Biochemist: This site on a Chloroflexota anti-sigma factor antagonist mixes greasy helical surface with charged side chains. How does a binder cover the one while accommodating the other?

The target sequence is: MITLKHYPVSEKSAVVVMGGQLDADGCRQIELPLWEIIQQYPGSQLVIDLTYVNYLSSFAVGFLVEACGTVMQYGGKMSISNPQPHVYETLYLNGADMVIPIYESYKAALADGQYS

The starting minibinder, 93 residues long, is: NDDDNVEVVDDGGVKTVKVRFEKVGIVLIVRLPDDSPLSRLLAIIVKNQIKRIIRKGAKPRDVLIFLFFLSYVAERHPNIIVEVKGDVQKLLQ

Predicted structure:
Amino acid sequence: MITLKHYPVSEKSAVVVMGGQLDADGCRQIELPLWEIIQQYPGSQLVIDLTYVNYLSSFAVGFLVEACGTVMQYGGKMSISNPQPHVYETLYLNGADMVIPIYESYKAALADGQYS
Amino acid sequence: NDDDNVEVVDDGGVKTVKVRFEKVGIVLIVRLPDDSPLSRLLAIIVKNQIKRIIRKGAKPRDVLIFLFFLSYVAERHPNIIVEVKGDVQKLLQ
């Protein structure tokens, strides 16, 4: 079961919470809703919180990089918060950490974005 | 110190990254047009993750994981070309 929710924080920031198994099928299920969320926050900081993601495939890393590119296309910035250690490893093994900032919590991500 | 198995060519706004993973007998060629934020993110990832993989000994598992990532991207973005030469099944063990 895959879940997707979003919570505005300010006019220029929001937290997007994903949960469940993020594999090729999971990404397909949330793709359109995620693109709609991204369009609601143009020019904004979006923090993708992975607290409740229990599995991330290499295909899903590609999906997250695509999402980052889409956020940038609308003038915003994307970061990731609180991946479990095995989820972080998958991000690292595919090099996503080189282009998507990763934080221990969504609060840390929001605080850093406020000062950049 | 530099990665002599990696070749980068920029021709007409298309960046081509070629890497030879000699230990595992794989040649990877990635062509990235400069047409989107995604392509720019991928250029950074491909160049730097290849170097990271090589510095860690180009382990079959690390190469295979990266190839799965690239195959997803290439399938969804036909303007991004990913070519793999060599015996990928040896990576699967």

Structural biologist: It lays two helices across the site. All structures and outcomes here are computed rather than measured. Each design makes replacements in the template, the best binder so far.

Biochemist: Binder F66, in the second helix, rests against target N94. Is the F66H version a better binder?

Structural biologist: No, it's predicted to be poorer, so the template stays. Histidine hardly reaches N94, and binder L38 loses touch with target E66. The smaller, more polar ring probably fills this space less well.

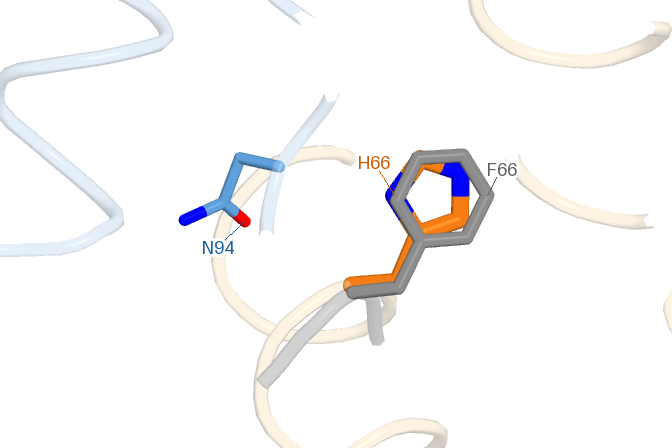
F66H beside target N94, with the old side chain gray, the new one orange and target residues blue. Each close-up shows one of several predicted models, with close polar atoms joined by dashes; a bond that most other predictions lack is treated as absent in the text.

Biochemist: Tell me what L42H/F66M does to affinity. L42, in the first helix, grazes target V65, and F66 meets target N94.

Structural biologist: It lowers predicted affinity sharply, leaving no reliable placement for the binder. Burying a polar histidine or losing the phenyl ring could be responsible, but their effects can't be separated.

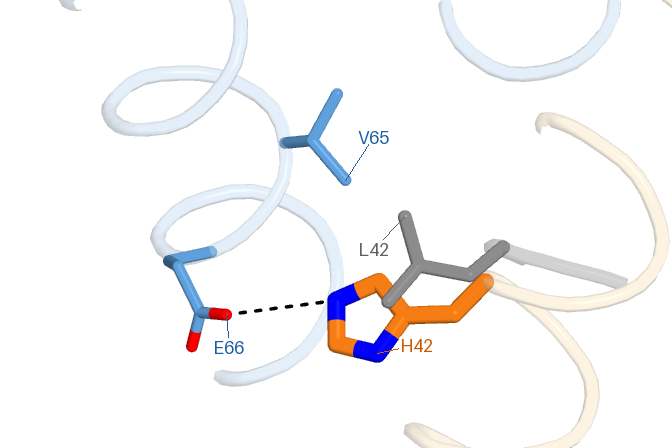
L42H near target V65 and E66.

Biochemist: What's the likely effect of V73L? This second-helix valine only brushes target G62.

Structural biologist: Likely no real change in binding, and it isn't kept. Leucine reaches G62 properly, but binder L38 slips off target E66, perhaps offsetting any benefit.

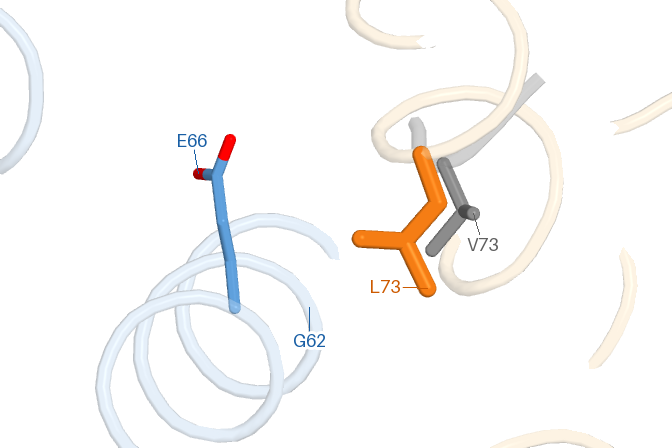
V73L with target G62 and E66.

Biochemist: How does Q49N change affinity? In the first helix, Q49 hydrogen-bonds to the target backbone at Y92 and L93 and lies against N94 and G95.

Structural biologist: It probably raises it, and this becomes the template. Asparagine gives up the Y92 bond, keeps the other contacts and adds target M98, while binder K56 meets target Y92. The shorter amide may fit more snugly in this setting.

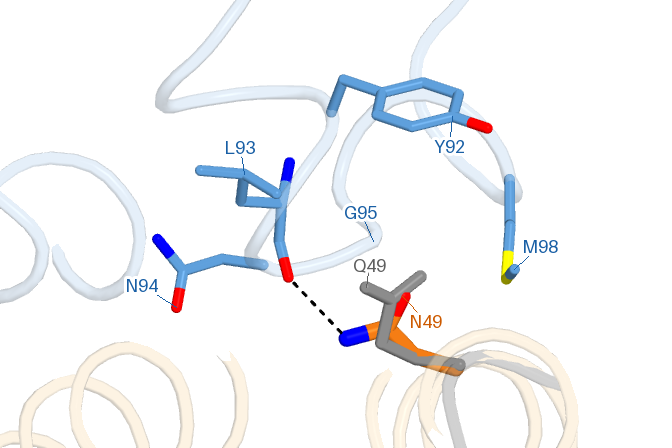
Q49N among target Y92, L93, N94, G95 and M98.

Biochemist: Would I65E/V73F lose grip? Second-helix I65 touches target L93 and bonds through its backbone to target S58, while V73 skims target G62.

Structural biologist: No, its modelled grip tightens, and both replacements carry forward. E65 hydrogen-bonds to S58 and retains L93, while F73 covers target G62 and V65. Binder D62, F69 and E75 gain contacts, though K56 leaves target Y92 and R76 loses its salt bridge to target E66. Glycine leaves room for a ring, which may help, but neither replacement is isolated.

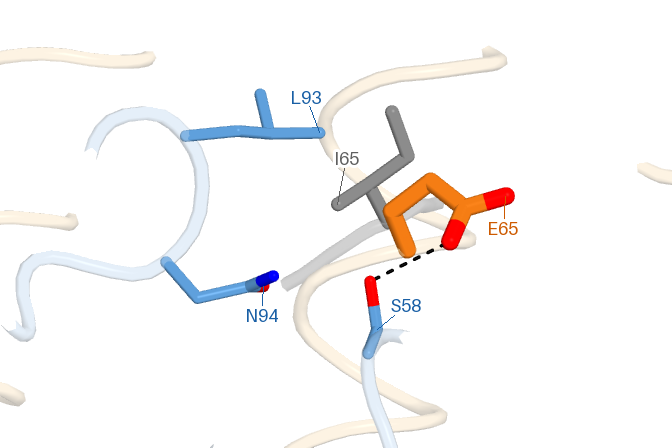
I65E beside target S58, L93 and N94.

Biochemist: Is P33K/N49Q a better binder than this template? Loop residue P33 has no lasting target contact, and N49 bonds to target L93's backbone and touches N94, G95 and M98.

Structural biologist: No, they're predicted to be on par, so the template stands. K33 stays clear of the target. Q49 keeps the L93 bond, but both it and binder R52 lose M98. Asparagine's earlier advantage may therefore depend on its surroundings.

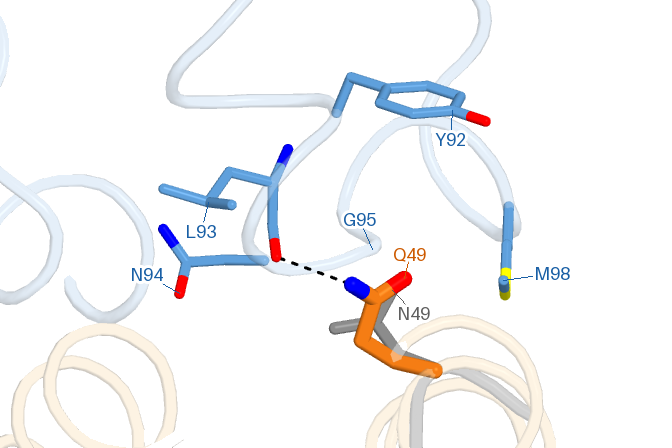
N49Q among target Y92, L93, N94, G95 and M98.

Biochemist: Tell me what H77F/N79D/K90A does to affinity. H77, just past the second helix, touches and hydrogen-bonds to target E66. Loop residue N79 and third-helix K90 make no steady target contact.

Structural biologist: It lowers computed affinity greatly. F77 still touches E66 but cannot make the bond, and D79 and A90 stay off the target. Binder L38 loses target E66, and N49 loses target N94 and M98. That spread suggests a wider disturbance, which I can't assign to one replacement.

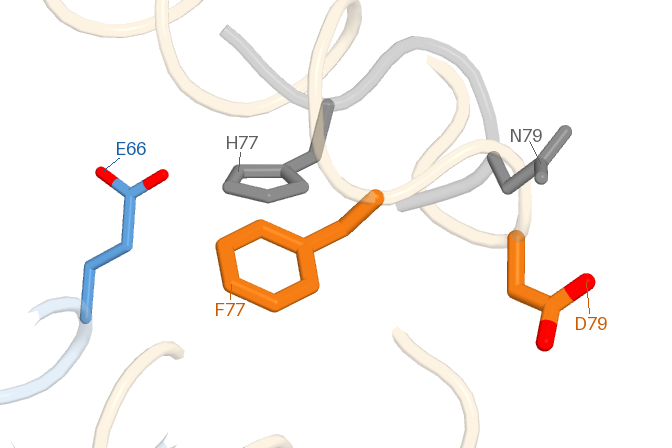
H77F and N79D, shown with target E66.

Biochemist: What's the likely effect of I50S/D62N/F68E? First-helix I50 has no steady target contact. In the second helix, D62 touches target L93, and F68 grazes target S58 and F59.

Structural biologist: Likely a gain in binding, and all three enter the template. S50 remains out of contact, N62 keeps L93, and E68 settles against S58 and F59. Removing a charge beside leucine could help, but the contacts don't reveal which replacement matters.

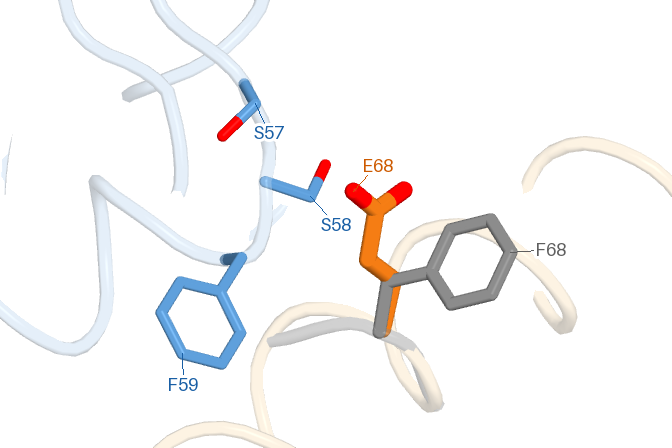
F68E beside target S57, S58 and F59.

Biochemist: How does P37Y/R52L/F73Y change affinity? First-helix P37 sits on target G69, M72 and Q73, and F73 covers target G62 and V65. R52, also in the first helix, touches target Y92 and M98, bonds to Y92's backbone and forms a salt bridge with D97.

Structural biologist: It probably lowers it drastically, and no credible complex emerges. Leucine cannot reproduce arginine's polar bonds, and either tyrosine might crowd the interface. Any of them could contribute.

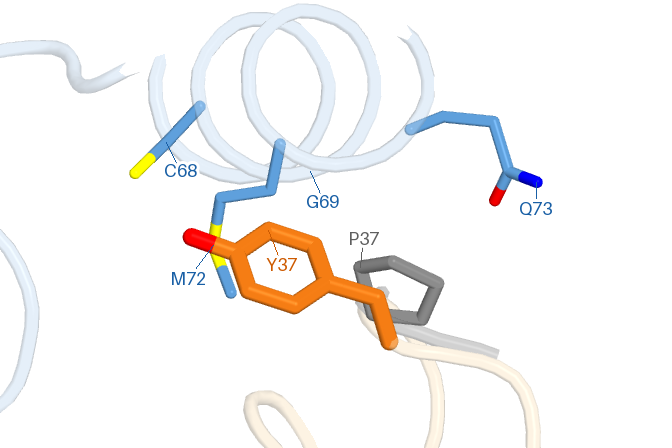
P37Y laid onto the template's pose, with target C68, G69, M72 and Q73.

Biochemist: Binder E68 rests on target S58 and F59. Would E68Q lose grip?

Structural biologist: No, its predicted grip stays about the same, and E68 is retained. Glutamine only skims those residues, suggesting that neither the charge nor that close contact is essential.

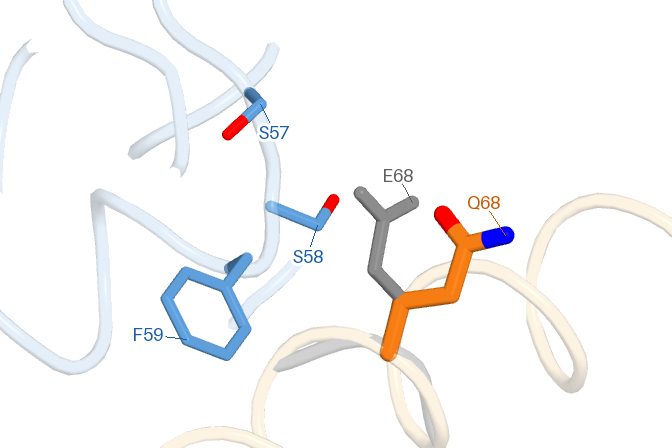
E68Q beside target S57, S58 and F59.

Biochemist: First-helix L41 nestles among target V65, C68, M72 and V99. Is L41Q a better binder?

Structural biologist: No, the models put them on par, and leucine stays. Glutamine loses V65, keeps the other three and hydrogen-bonds to target G69's backbone. That bond may repay the cost of putting an amide in greasy surroundings.

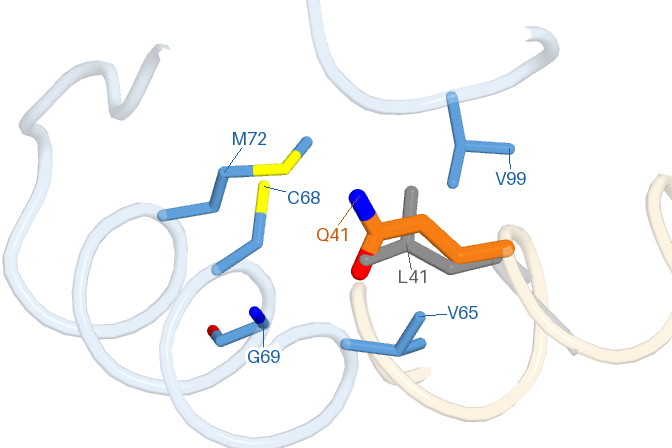
L41Q among target V65, C68, G69, M72 and V99.

Biochemist: Tell me what E65S/H77I does to affinity. Binder E65 bonds to target S58 and touches L93, and H77 bonds to target E66.

Structural biologist: It leaves predicted affinity essentially unchanged, so the template holds. S65 bonds to target S58 and N94 and keeps L93, while I77 touches E66 without bonding. Histidine's bond appears dispensable, unless serine's extra one compensates.

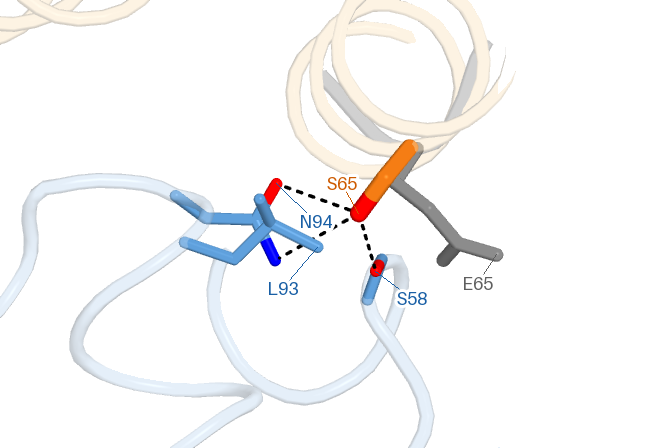
E65S with target S58, L93 and N94.

Biochemist: What's the likely effect of L38K/E65K? First-helix L38 lies on target V65 and E66, and binder E65 contacts target S58 and L93.

Structural biologist: Likely no real change in binding, and neither is adopted. K38 merely brushes target E66 and G69, forming no salt bridge. K65 loses the S58 bond but keeps L93, presumably through its hydrocarbon stem. Even reversing the charge there seems tolerable.

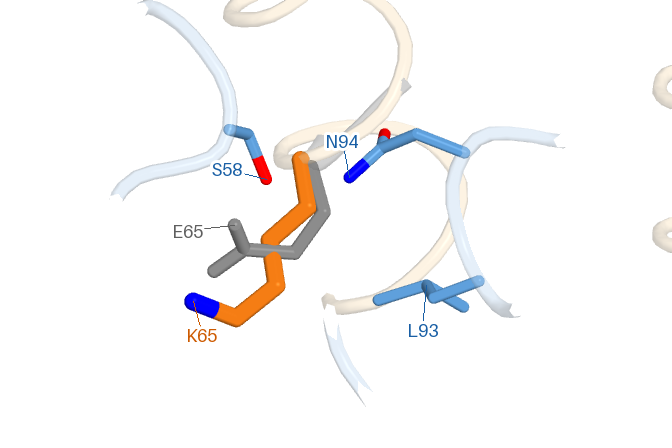
E65K with target S58, L93 and N94.

Biochemist: How does R52Y change affinity? That arginine pairs with target D97, bonds to Y92's backbone and lies against Y92 and M98.

Structural biologist: It probably lowers it severely, as the binder no longer finds a convincing position. This single replacement isolates position 52. Tyrosine lacks arginine's charge and flexibility, so I infer that R52 is an anchor. Its loss could also explain the earlier design containing R52L.

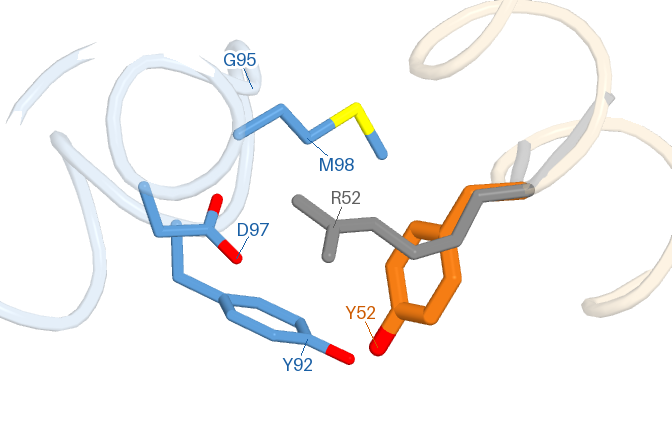
R52Y laid onto the template's pose, with target Y92, G95, D97 and M98.

Biochemist: Would E65I/E68I lose grip? These binder glutamates both meet target S58, with E65 also touching L93 and E68 touching F59.

Structural biologist: No, the expected grip is about the same, and the glutamates stay. I65 keeps L93 without the S58 bond, I68 keeps S58 and F59, and binder N62 leaves L93. Neither acid seems necessary, which hints that F73 mattered more when it arrived alongside E65.

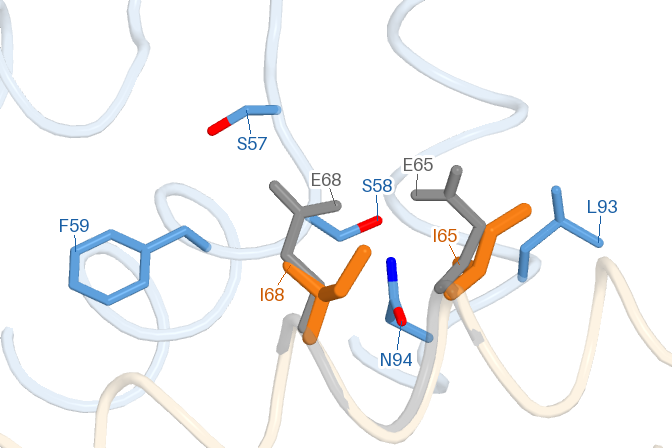
E65I and E68I with target S57, S58, F59, L93 and N94.

Biochemist: Is L38K/E68R a better binder? L38 touches target V65 and E66, and binder E68 touches target S58 and F59.

Structural biologist: No, they're predicted to be level. K38 again skims target E66 and G69, and R68 hardly meets S58 and F59. Both positions probably have enough room for a charged tip to escape into water.

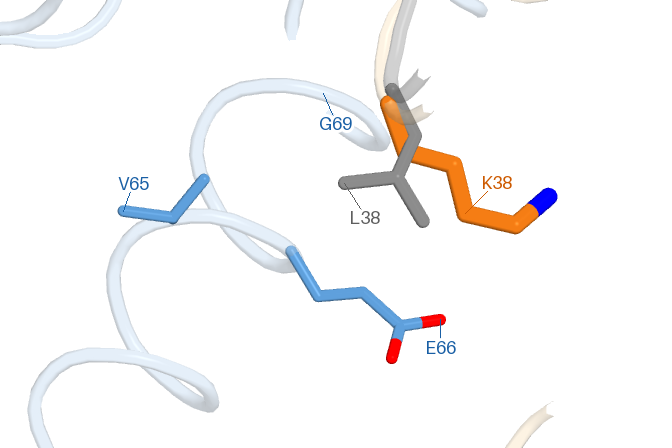
L38K near target V65, E66 and G69.

Biochemist: Which design is best overall?

Structural biologist: The template carrying Q49N/I50S/D62N/I65E/F68E/V73F. It has a confidently modelled interface and is predicted to bind far better than the start.

Its sequence is: NDDDNVEVVDDGGVKTVKVRFEKVGIVLIVRLPDDSPLSRLLAIIVKNNSKRIIRKGAKPRNVLEFLEFLSYFAERHPNIIVEVKGDVQKLLQ

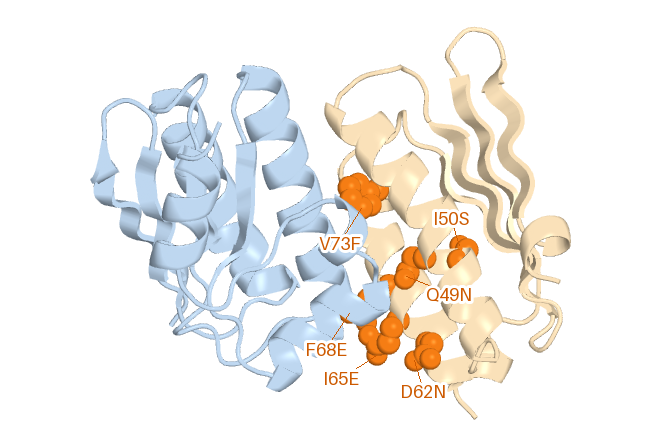
The final complex, with the target pale blue, the binder pale orange and side chains that differ from the start as orange spheres.

Biochemist: So what does this target want from a binder?

Structural biologist: The predictions favor arginine at binder position 52, pairing with target D97 and Y92's backbone, and an amide at 49 bonding to target L93's backbone. Binder P37, L41, I44 and I45 cover the largely nonpolar surface around target V65, M72 and V99, though 41 also accepts a hydrogen-bonding glutamine.

On the second helix, the models favor phenylalanine at 66 against target N94. The rings of binder F69, Y72 and F73 cover target G62 and its neighbors, although F69 and Y72 are never varied. Y72 and H77 bond to target E66, while binder E75 and R76 pair with target R28 and E31, respectively.

Binder positions 38, 65 and 68 tolerate quite different side chains. The predictions argue most directly against tyrosine at 52 and histidine at 66, and against the combinations L42H/F66M, H77F/N79D/K90A and P37Y/R52L/F73Y.